Engineer: The target is human SET domain-containing protein 9 (SETD9): MPGRLLRGLWQRWRRYKYRFVPWIALNLSHNPRTLRYVPEESKDKVISDEDVLGTLLKVFQALFLNDFNKQSEILSMLPESVKSKYQDLLAVEHQGVKLLENRHQQQSTFKPEEILYKTLGFSVAQATSSLISAGKGVFVTKGLVPKGAVVSMYPGTVYQKYEPIFFQSIGNPFIFRCLDGVLIDGNDKGISKVVYRSCNGRDRLGPLKMSDSTWLTSEIHNPLAVGQYVNNCSNDRAANVCYQEFDVPAVFPIELKQYLPNIAYSYDKQSPLRCVVLVALRDINQGEELFSNYYTIVS

The starting nanobody, numbered sequentially rather than by an antibody scheme, is: QVQLQESGGGLVQPGGSLRLSCAASGFRFWYHSMNWVRQAPEKGLEWVSASTSEGGDTYYKDSVKGRFTVSRDNAKNTLYLQMNSLKPEDAAQYYCAKYFWESEWGFDYRGQGTQVTVSS

Co-folded model of the target and the binder:
Amino acid sequence: MPGRLLRGLWQRWRRYKYRFVPWIALNLSHNPRTLRYVPEESKDKVISDEDVLGTLLKVFQALFLNDFNKQSEILSMLPESVKSKYQDLLAVEHQGVKLLENRHQQQSTFKPEEILYKTLGFSVAQATSSLISAGKGVFVTKGLVPKGAVVSMYPGTVYQKYEPIFFQSIGNPFIFRCLDGVLIDGNDKGISKVVYRSCNGRDRLGPLKMSDSTWLTSEIHNPLAVGQYVNNCSNDRAANVCYQEFDVPAVFPIELKQYLPNIAYSYDKQSPLRCVVLVALRDINQGEELFSNYYTIVS
Amino acid sequence: QVQLQESGGGLVQPGGSLRLSCAASGFRFWYHSMNWVRQAPEKGLEWVSASTSEGGDTYYKDSVKGRFTVSRDNAKNTLYLQMNSLKPEDAAQYYCAKYFWESEWGFDYRGQGTQVTVSS
Repeated sequence: MPGRLLRGLWQRWRRYKYRFVPWIALNLSHNPRTLRYVPEESKDKVISDEDVLGTLLKVFQALFLNDFNKQSEILSMLPESVKSKYQDLLAVEHQGVKLLENRHQQQSTFKPEEILYKTLGFSVAQATSSLISAGKGVFVTKGLVPKGAVVSMYPGTVYQKYEPIFFQSIGNPFIFRCLDGVLIDGNDKGISKVVYRSCNGRDRLGPLKMSDSTWLTSEIHNPLAVGQYVNNCSNDRAANVCYQEFDVPAVFPIELKQYLPNIAYSYDKQSPLRCVVLVALRDINQGEELFSNYYTIVS
Repeated sequence: QVQLQESGGGLVQPGGSLRLSCAASGFRFWYHSMNWVRQAPEKGLEWVSASTSEGGDTYYKDSVKGRFTVSRDNAKNTLYLQMNSLKPEDAAQYYCAKYFWESEWGFDYRGQGTQVTVSS
């Protein structure tokens, strides 16, 4: 009996101790550059969680309807309440099987960026940054982004407080730290990529994926999932977006989870999945690069 | 190494019942969603049902909904499929399966399978 309790405690400690060993050592010997700076009086939320959720559902529903080739198979596995939500889609499929097959071939030619533009009135994409030696950045490619709009999402594997993030954290400039200590690893290469894909496979339910992994590839299905490439503001480049944390509610439609660019490192049914969106601080014109007003964790 | 071993198949009359089992080892079974898939002669793999990690939720292909029940016993590392009201179209080789990576070619791991035959 005591040996089983001690073994359980040692297993929890072994998972916990590796989370911060190299990261803690860096913080103890370095300035707070590796931590997100939030001024004491800053507001952490510019728009309501309801507005964030509404925007994500609107975009994800549009992406779902555009990728019609797989949607009928996914719908066939879902409860009737969810199917009734897409009743007109099923009715169209029933009435015109040949048209739907042709529509799948032709309608699947809409790029995700075009769906984003049709849905929100603007589009974003990554490209070479306007900052010398910054590598990639994120630009408004079409339309005008109004103040308060959700412009992007920070992708990656989500680590709760005290979960291990060991080798992934070493020299990794894409770790975003939430205010409460939740970490998001937005690195699309190396061990970080492998971990994300492993977690996505862990949770997959046949044809239904529980997160979007295409942000790790050259053909992104969720066009918002480029936030890890938004550069920090500087004296020469004022911020035009901020980060805003959002917990995915339990009622989030399961058929749309395939577009969430985040997945939990370990399953913890008592903690909601944390996402981070980028929100416009002002109107942002076509052609402008996005710059955040909060510092991310940098190497 | 990942090992999955299915059992419980057999010959059954239309309308009959069978219970399939899948013994799992070599991985942390309780962390993974598990799937049942089937393959009829000269047909591709068809997804049948799934159980989420820790057994929270279950999902079914429309053609088996209400007739099949997936369950799991995480203490025994075992996945189950209760099949009731069996039809001739349910005859197939049944496999339990999991993904390891996000494979576009289907499931990453499955067992040798167990045959279900429904006499007409």

Analyst: All structures and binding effects here are predictions, not measurements.

Engineer: Round one combines His32 to Tyr in the binder's CDR1 with Ser51 to Ile in CDR2. Which is predicted to bind more tightly, this variant or the start?

Analyst: The variant, which becomes the reference for further substitutions. Tyr32 rests against target Arg202 as histidine did, while position 51 still only grazes target Leu205. The larger ring may suit arginine's flat charged group, but neither substitution can take the credit alone.

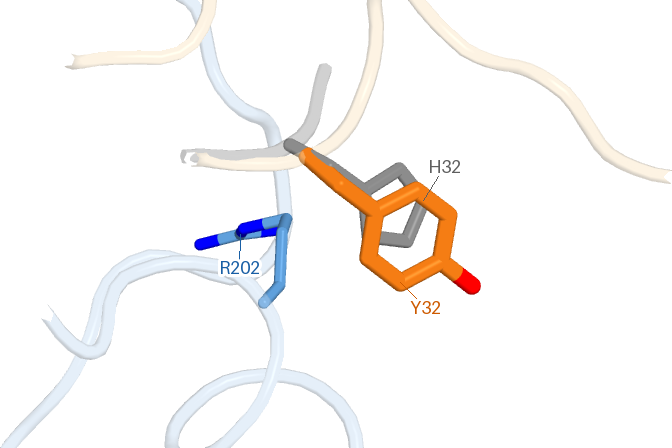
His32 to Tyr beside target Arg202, with the old side chain gray, the new one orange and target residues blue. Each close-up shows one of several predicted models, with close polar atoms joined by dashes; some don't hold up in repeat predictions, and the text doesn't count them.

Engineer: Is the Asn35 to Leu variant, in CDR1, predicted to bind less well than the reference?

Analyst: Yes, weaker binding is predicted. Asn35 hydrogen-bonds to the backbone of target Gly206. Leucine lies against Gly206 and neighboring Leu205 but cannot make that bond, and the pose shifts. Asn35 stays.

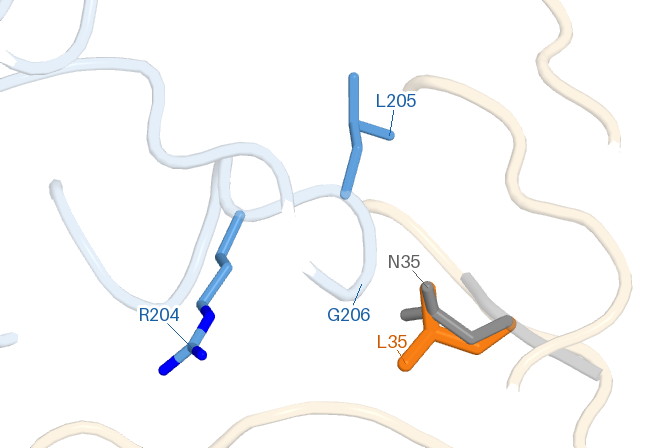
Asn35 to Leu, with target Arg204, Leu205 and Gly206.

Engineer: Tell me whether Trp30 to Leu, in CDR1, affects binding.

Analyst: It isn't predicted to, so the reference stands. Leucine takes over tryptophan's contact with target Tyr267, suggesting that a large aromatic ring is unnecessary here.

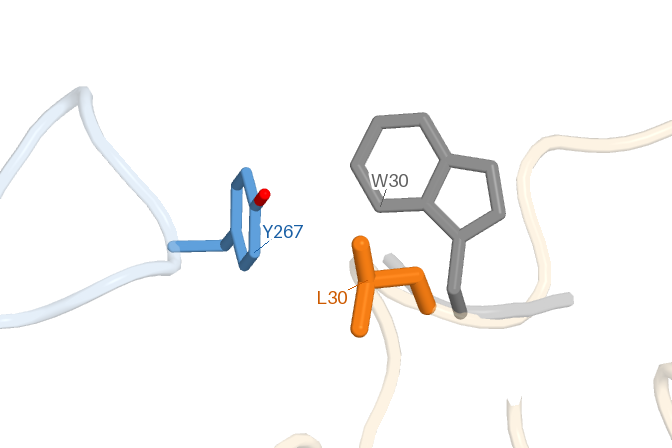
Trp30 to Leu beside target Tyr267.

Engineer: If Trp30 to Val were the only difference from the reference, would binding remain the same?

Analyst: No, it is predicted to increase, and Val30 is carried forward. The smaller valine only brushes target Tyr267, and binder Tyr31 loses its contact with target Arg202. These reduced contacts don't explain the gain.

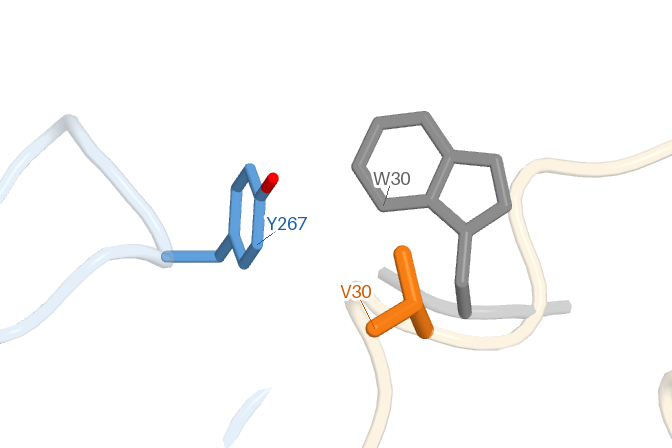
Trp30 to Val beside target Tyr267.

Engineer: What is the expected binding outcome of Trp101 to Ser, in CDR3?

Analyst: Probably unchanged binding, so Trp101 stays. Tryptophan only skims target Arg197 in the reference, so there may be little to lose. Serine instead makes a backbone hydrogen bond to target Arg204, with no evident net benefit.

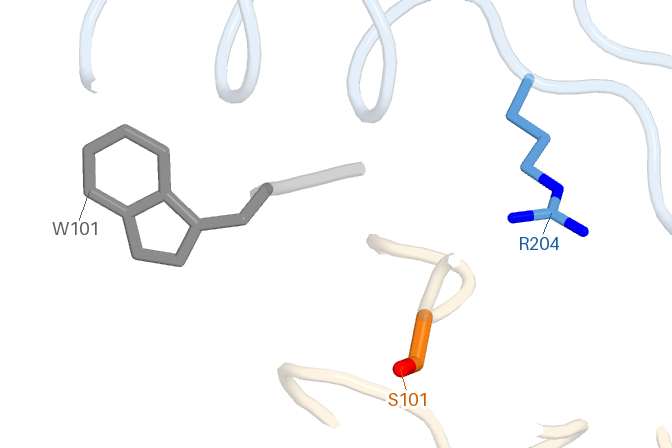
Trp101 to Ser near target Arg204, with the old binder overlaid on the new pose.

Engineer: Compare the Glu102 to Ser variant, in CDR3, with the reference: which is predicted to bind more tightly?

Analyst: Neither; the predictions look equivalent, and the reference holds. Glutamate has only marginal contact with target Arg204 and Lys209, and serine with Arg204 alone. Binder Glu104 gains a salt bridge to Lys209, perhaps offsetting the lost charge.

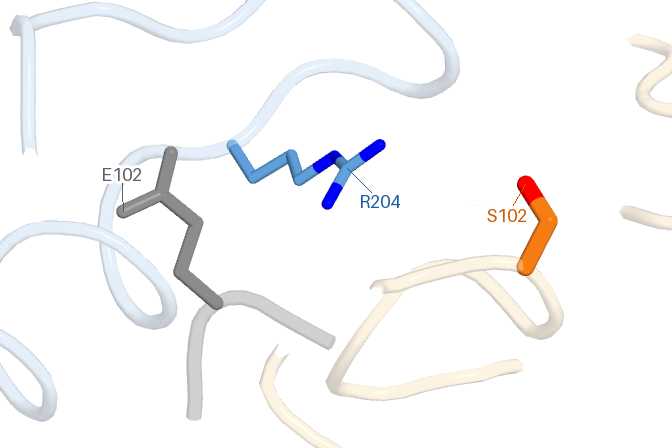
Glu102 to Ser near target Arg204, with the old binder overlaid on the new pose.

Engineer: Would weaker binding be expected from Tyr32 to Ala?

Analyst: Yes, weaker binding is expected, so Tyr32 stays. Alanine's methyl group hardly reaches target Arg202, where the ring lay. Binder Tyr59 and Tyr99 also lose contact with target Ile254 and Gly201, respectively. The ring probably helps seat the binder.

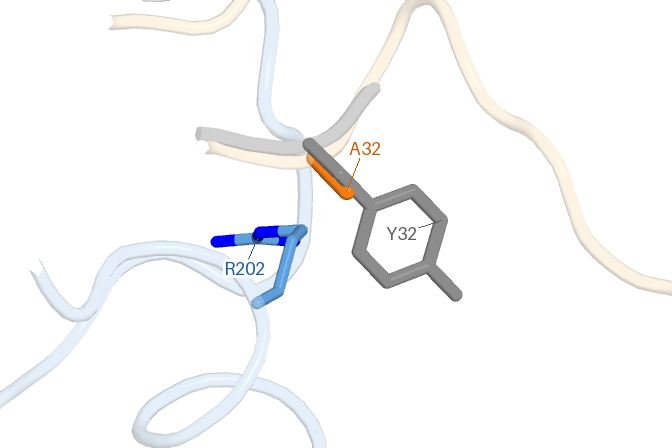
Tyr32 to Ala beside target Arg202.

Engineer: Tell me whether Glu102 to Asp affects binding.

Analyst: It seems to: predicted binding improves slightly, and Asp102 joins the reference. Aspartate keeps the negative charge on a shorter side chain. Both residues only graze target Arg204 and Lys209, leaving the small gain unexplained.

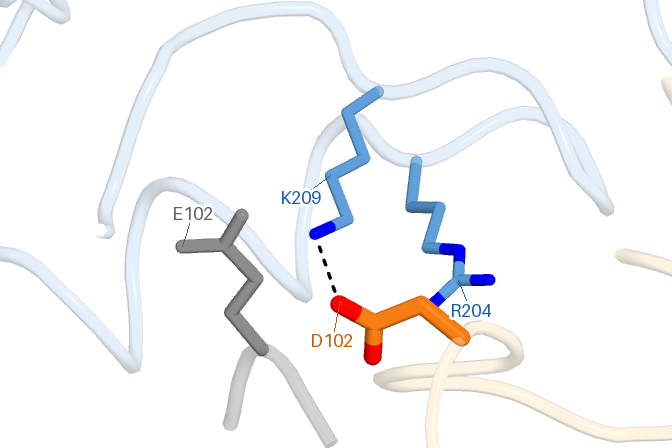
Glu102 to Asp near target Arg204 and Lys209, with the old binder overlaid on the new pose.

Engineer: If Tyr99 to His, in CDR3, were this round's only change, would binding remain the same?

Analyst: Yes, it is predicted to, and Tyr99 is retained. Either ring sits against target Gly201, whose lack of a side chain leaves the backbone accessible. A smaller aromatic group apparently serves as well.

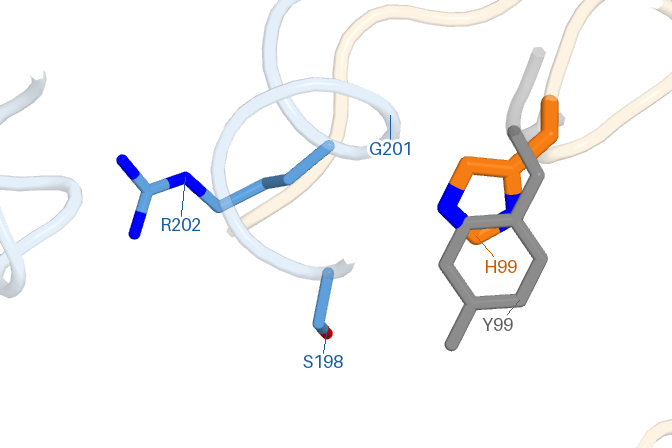
Tyr99 to His, with target Ser198, Gly201 and Arg202.

Engineer: What is the expected outcome of Phe100 to Leu, in CDR3?

Analyst: Probably unchanged binding, so the reference stands. Phenylalanine makes glancing contacts with target Arg197, Gly201 and Arg204, whereas leucine settles against Gly206. Elsewhere, binder Lys65 loses contacts with target Ser76 and Met77, so gains and losses may cancel.

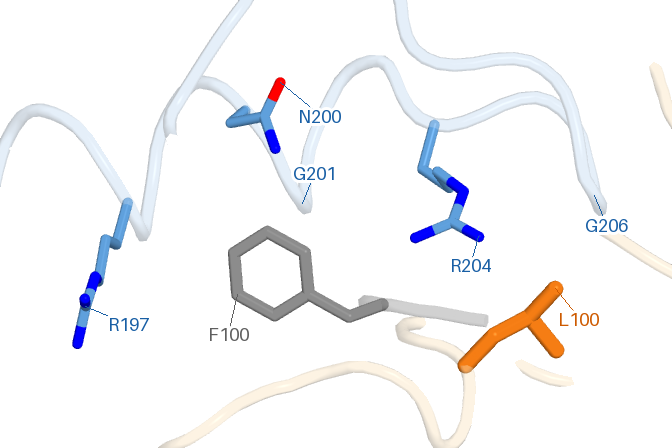
Phe100 to Leu, with target Arg197, Asn200, Gly201, Arg204 and Gly206.

Engineer: Compare the Phe100 to Thr variant with the reference: which is expected to bind more tightly?

Analyst: The variant, by prediction, and it becomes the reference. Threonine itself only brushes target Arg197 and Ser198, but binder Asp102 now lies against that arginine and forms a salt bridge. A small polar residue may let the loop bring those charges together.

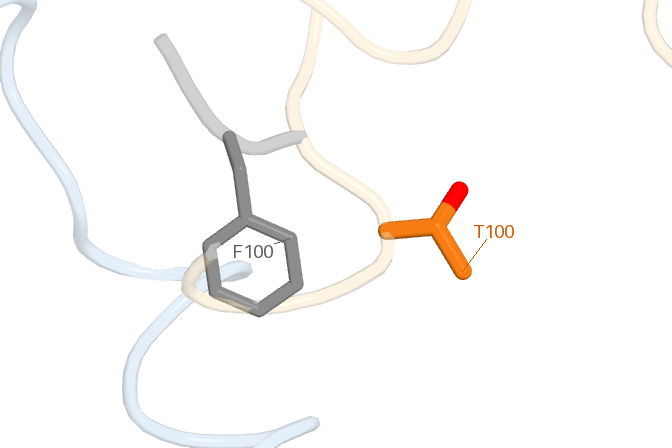
Phe100 to Thr, with the old binder overlaid on the new pose and no target residue close enough to draw.

Engineer: Would weaker binding be expected from Tyr99 to Asp together with Trp105 to Tyr, both in CDR3?

Analyst: Yes, far weaker binding is predicted, and neither is kept. Tyr99 covers target Gly201, Arg204 and Gly206; aspartate trades that for a hydrogen bond to the backbone of Arg202. Tyr105 reaches target Val194 and Arg197, whereas tryptophan had no consistent contact, and binder Ser33 loses its hold on target Asp203. Losing the ring at 99 is a plausible cause, but the pairing prevents assigning blame.

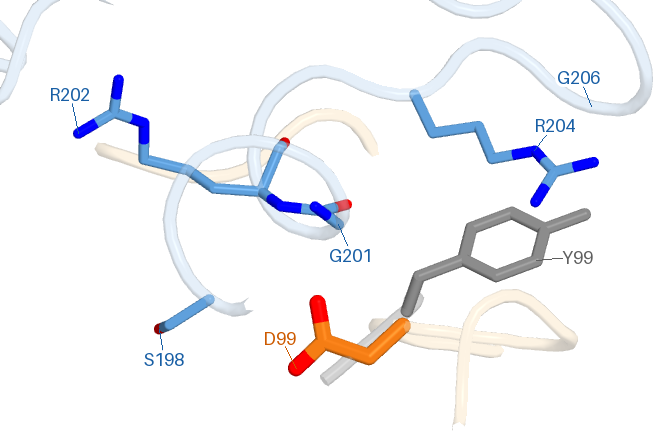
Tyr99 to Asp, with target Ser198, Gly201, Arg202, Arg204 and Gly206.

Engineer: Tell me whether Asn35 to Ile affects binding.

Analyst: It seems to: modelled binding weakens, so Asn35 stays. Isoleucine touches target Gly206 without the backbone hydrogen bond, and binder Ser33 lets go of target Asp203. Together with the leucine result, this suggests that hydrophobic contact cannot replace the amide's bond.

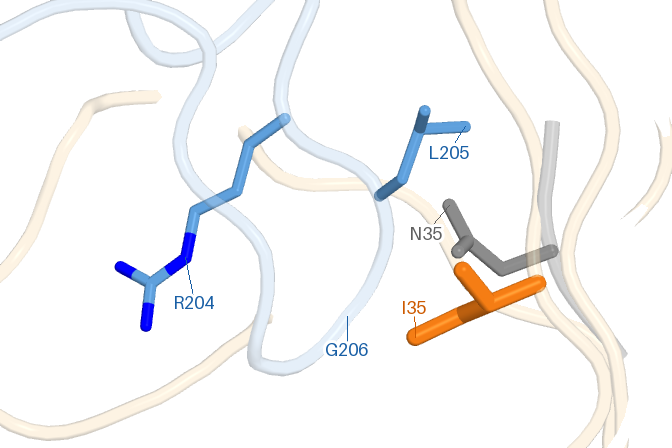
Asn35 to Ile, with target Arg204, Leu205 and Gly206.

Engineer: If Tyr32 to Asp were the only difference from the reference, would binding remain the same?

Analyst: No, it is expected to decrease, and Tyr32 remains. Despite its opposite charge, aspartate scarcely contacts target Arg202. As with alanine, the likely problem is losing the ring's reach and broad surface.

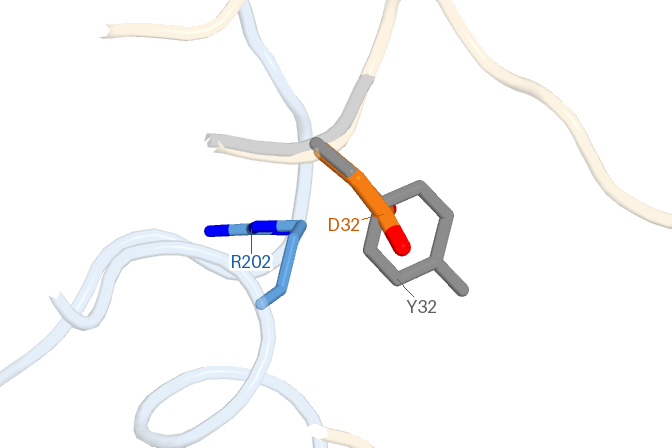
Tyr32 to Asp beside target Arg202.

Engineer: Which design ranks best overall?

Analyst: The one carrying Trp30 to Val, His32 to Tyr, Ser51 to Ile, Phe100 to Thr and Glu102 to Asp. It is predicted to bind far better than the start, with a confidently modelled interface: QVQLQESGGGLVQPGGSLRLSCAASGFRFVYYSMNWVRQAPEKGLEWVSAITSEGGDTYYKDSVKGRFTVSRDNAKNTLYLQMNSLKPEDAAQYYCAKYTWDSEWGFDYRGQGTQVTVSS

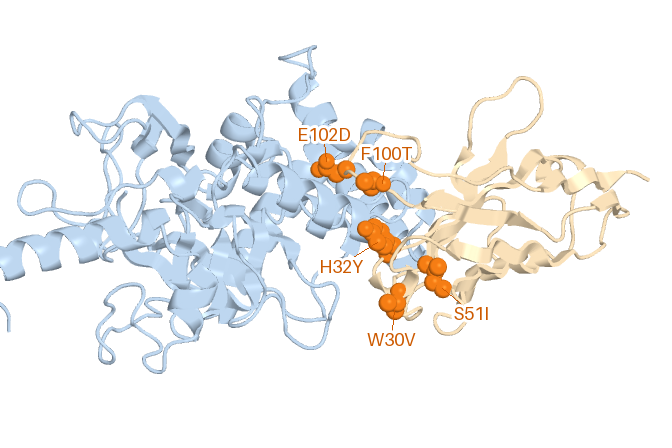
The final complex, with the target pale blue, the binder pale orange and side chains that differ from the start as orange spheres.

Engineer: What does this target want from a binder?

Analyst: The predictions favor a close fit along target Arg197 to Pro207. On the binder, that means tyrosine at 32 against target Arg202, asparagine at 35 bonding to target Gly206, and a ring at 99 over target Gly201. Valine at 30 and threonine at 100 outrank both the original aromatics and leucine. Aspartate has a slight edge at 102, and in the best design it pairs with target Arg197.

Binder Ser33 also bonds to the target backbone, while Trp47 and Tyr59 meet a hydrophobic patch including target Met77, though no round varies those three.

The predictions argue against hydrophobic replacements at 35, short side chains at 32 even with a complementary charge, and Asp99 combined with Tyr105.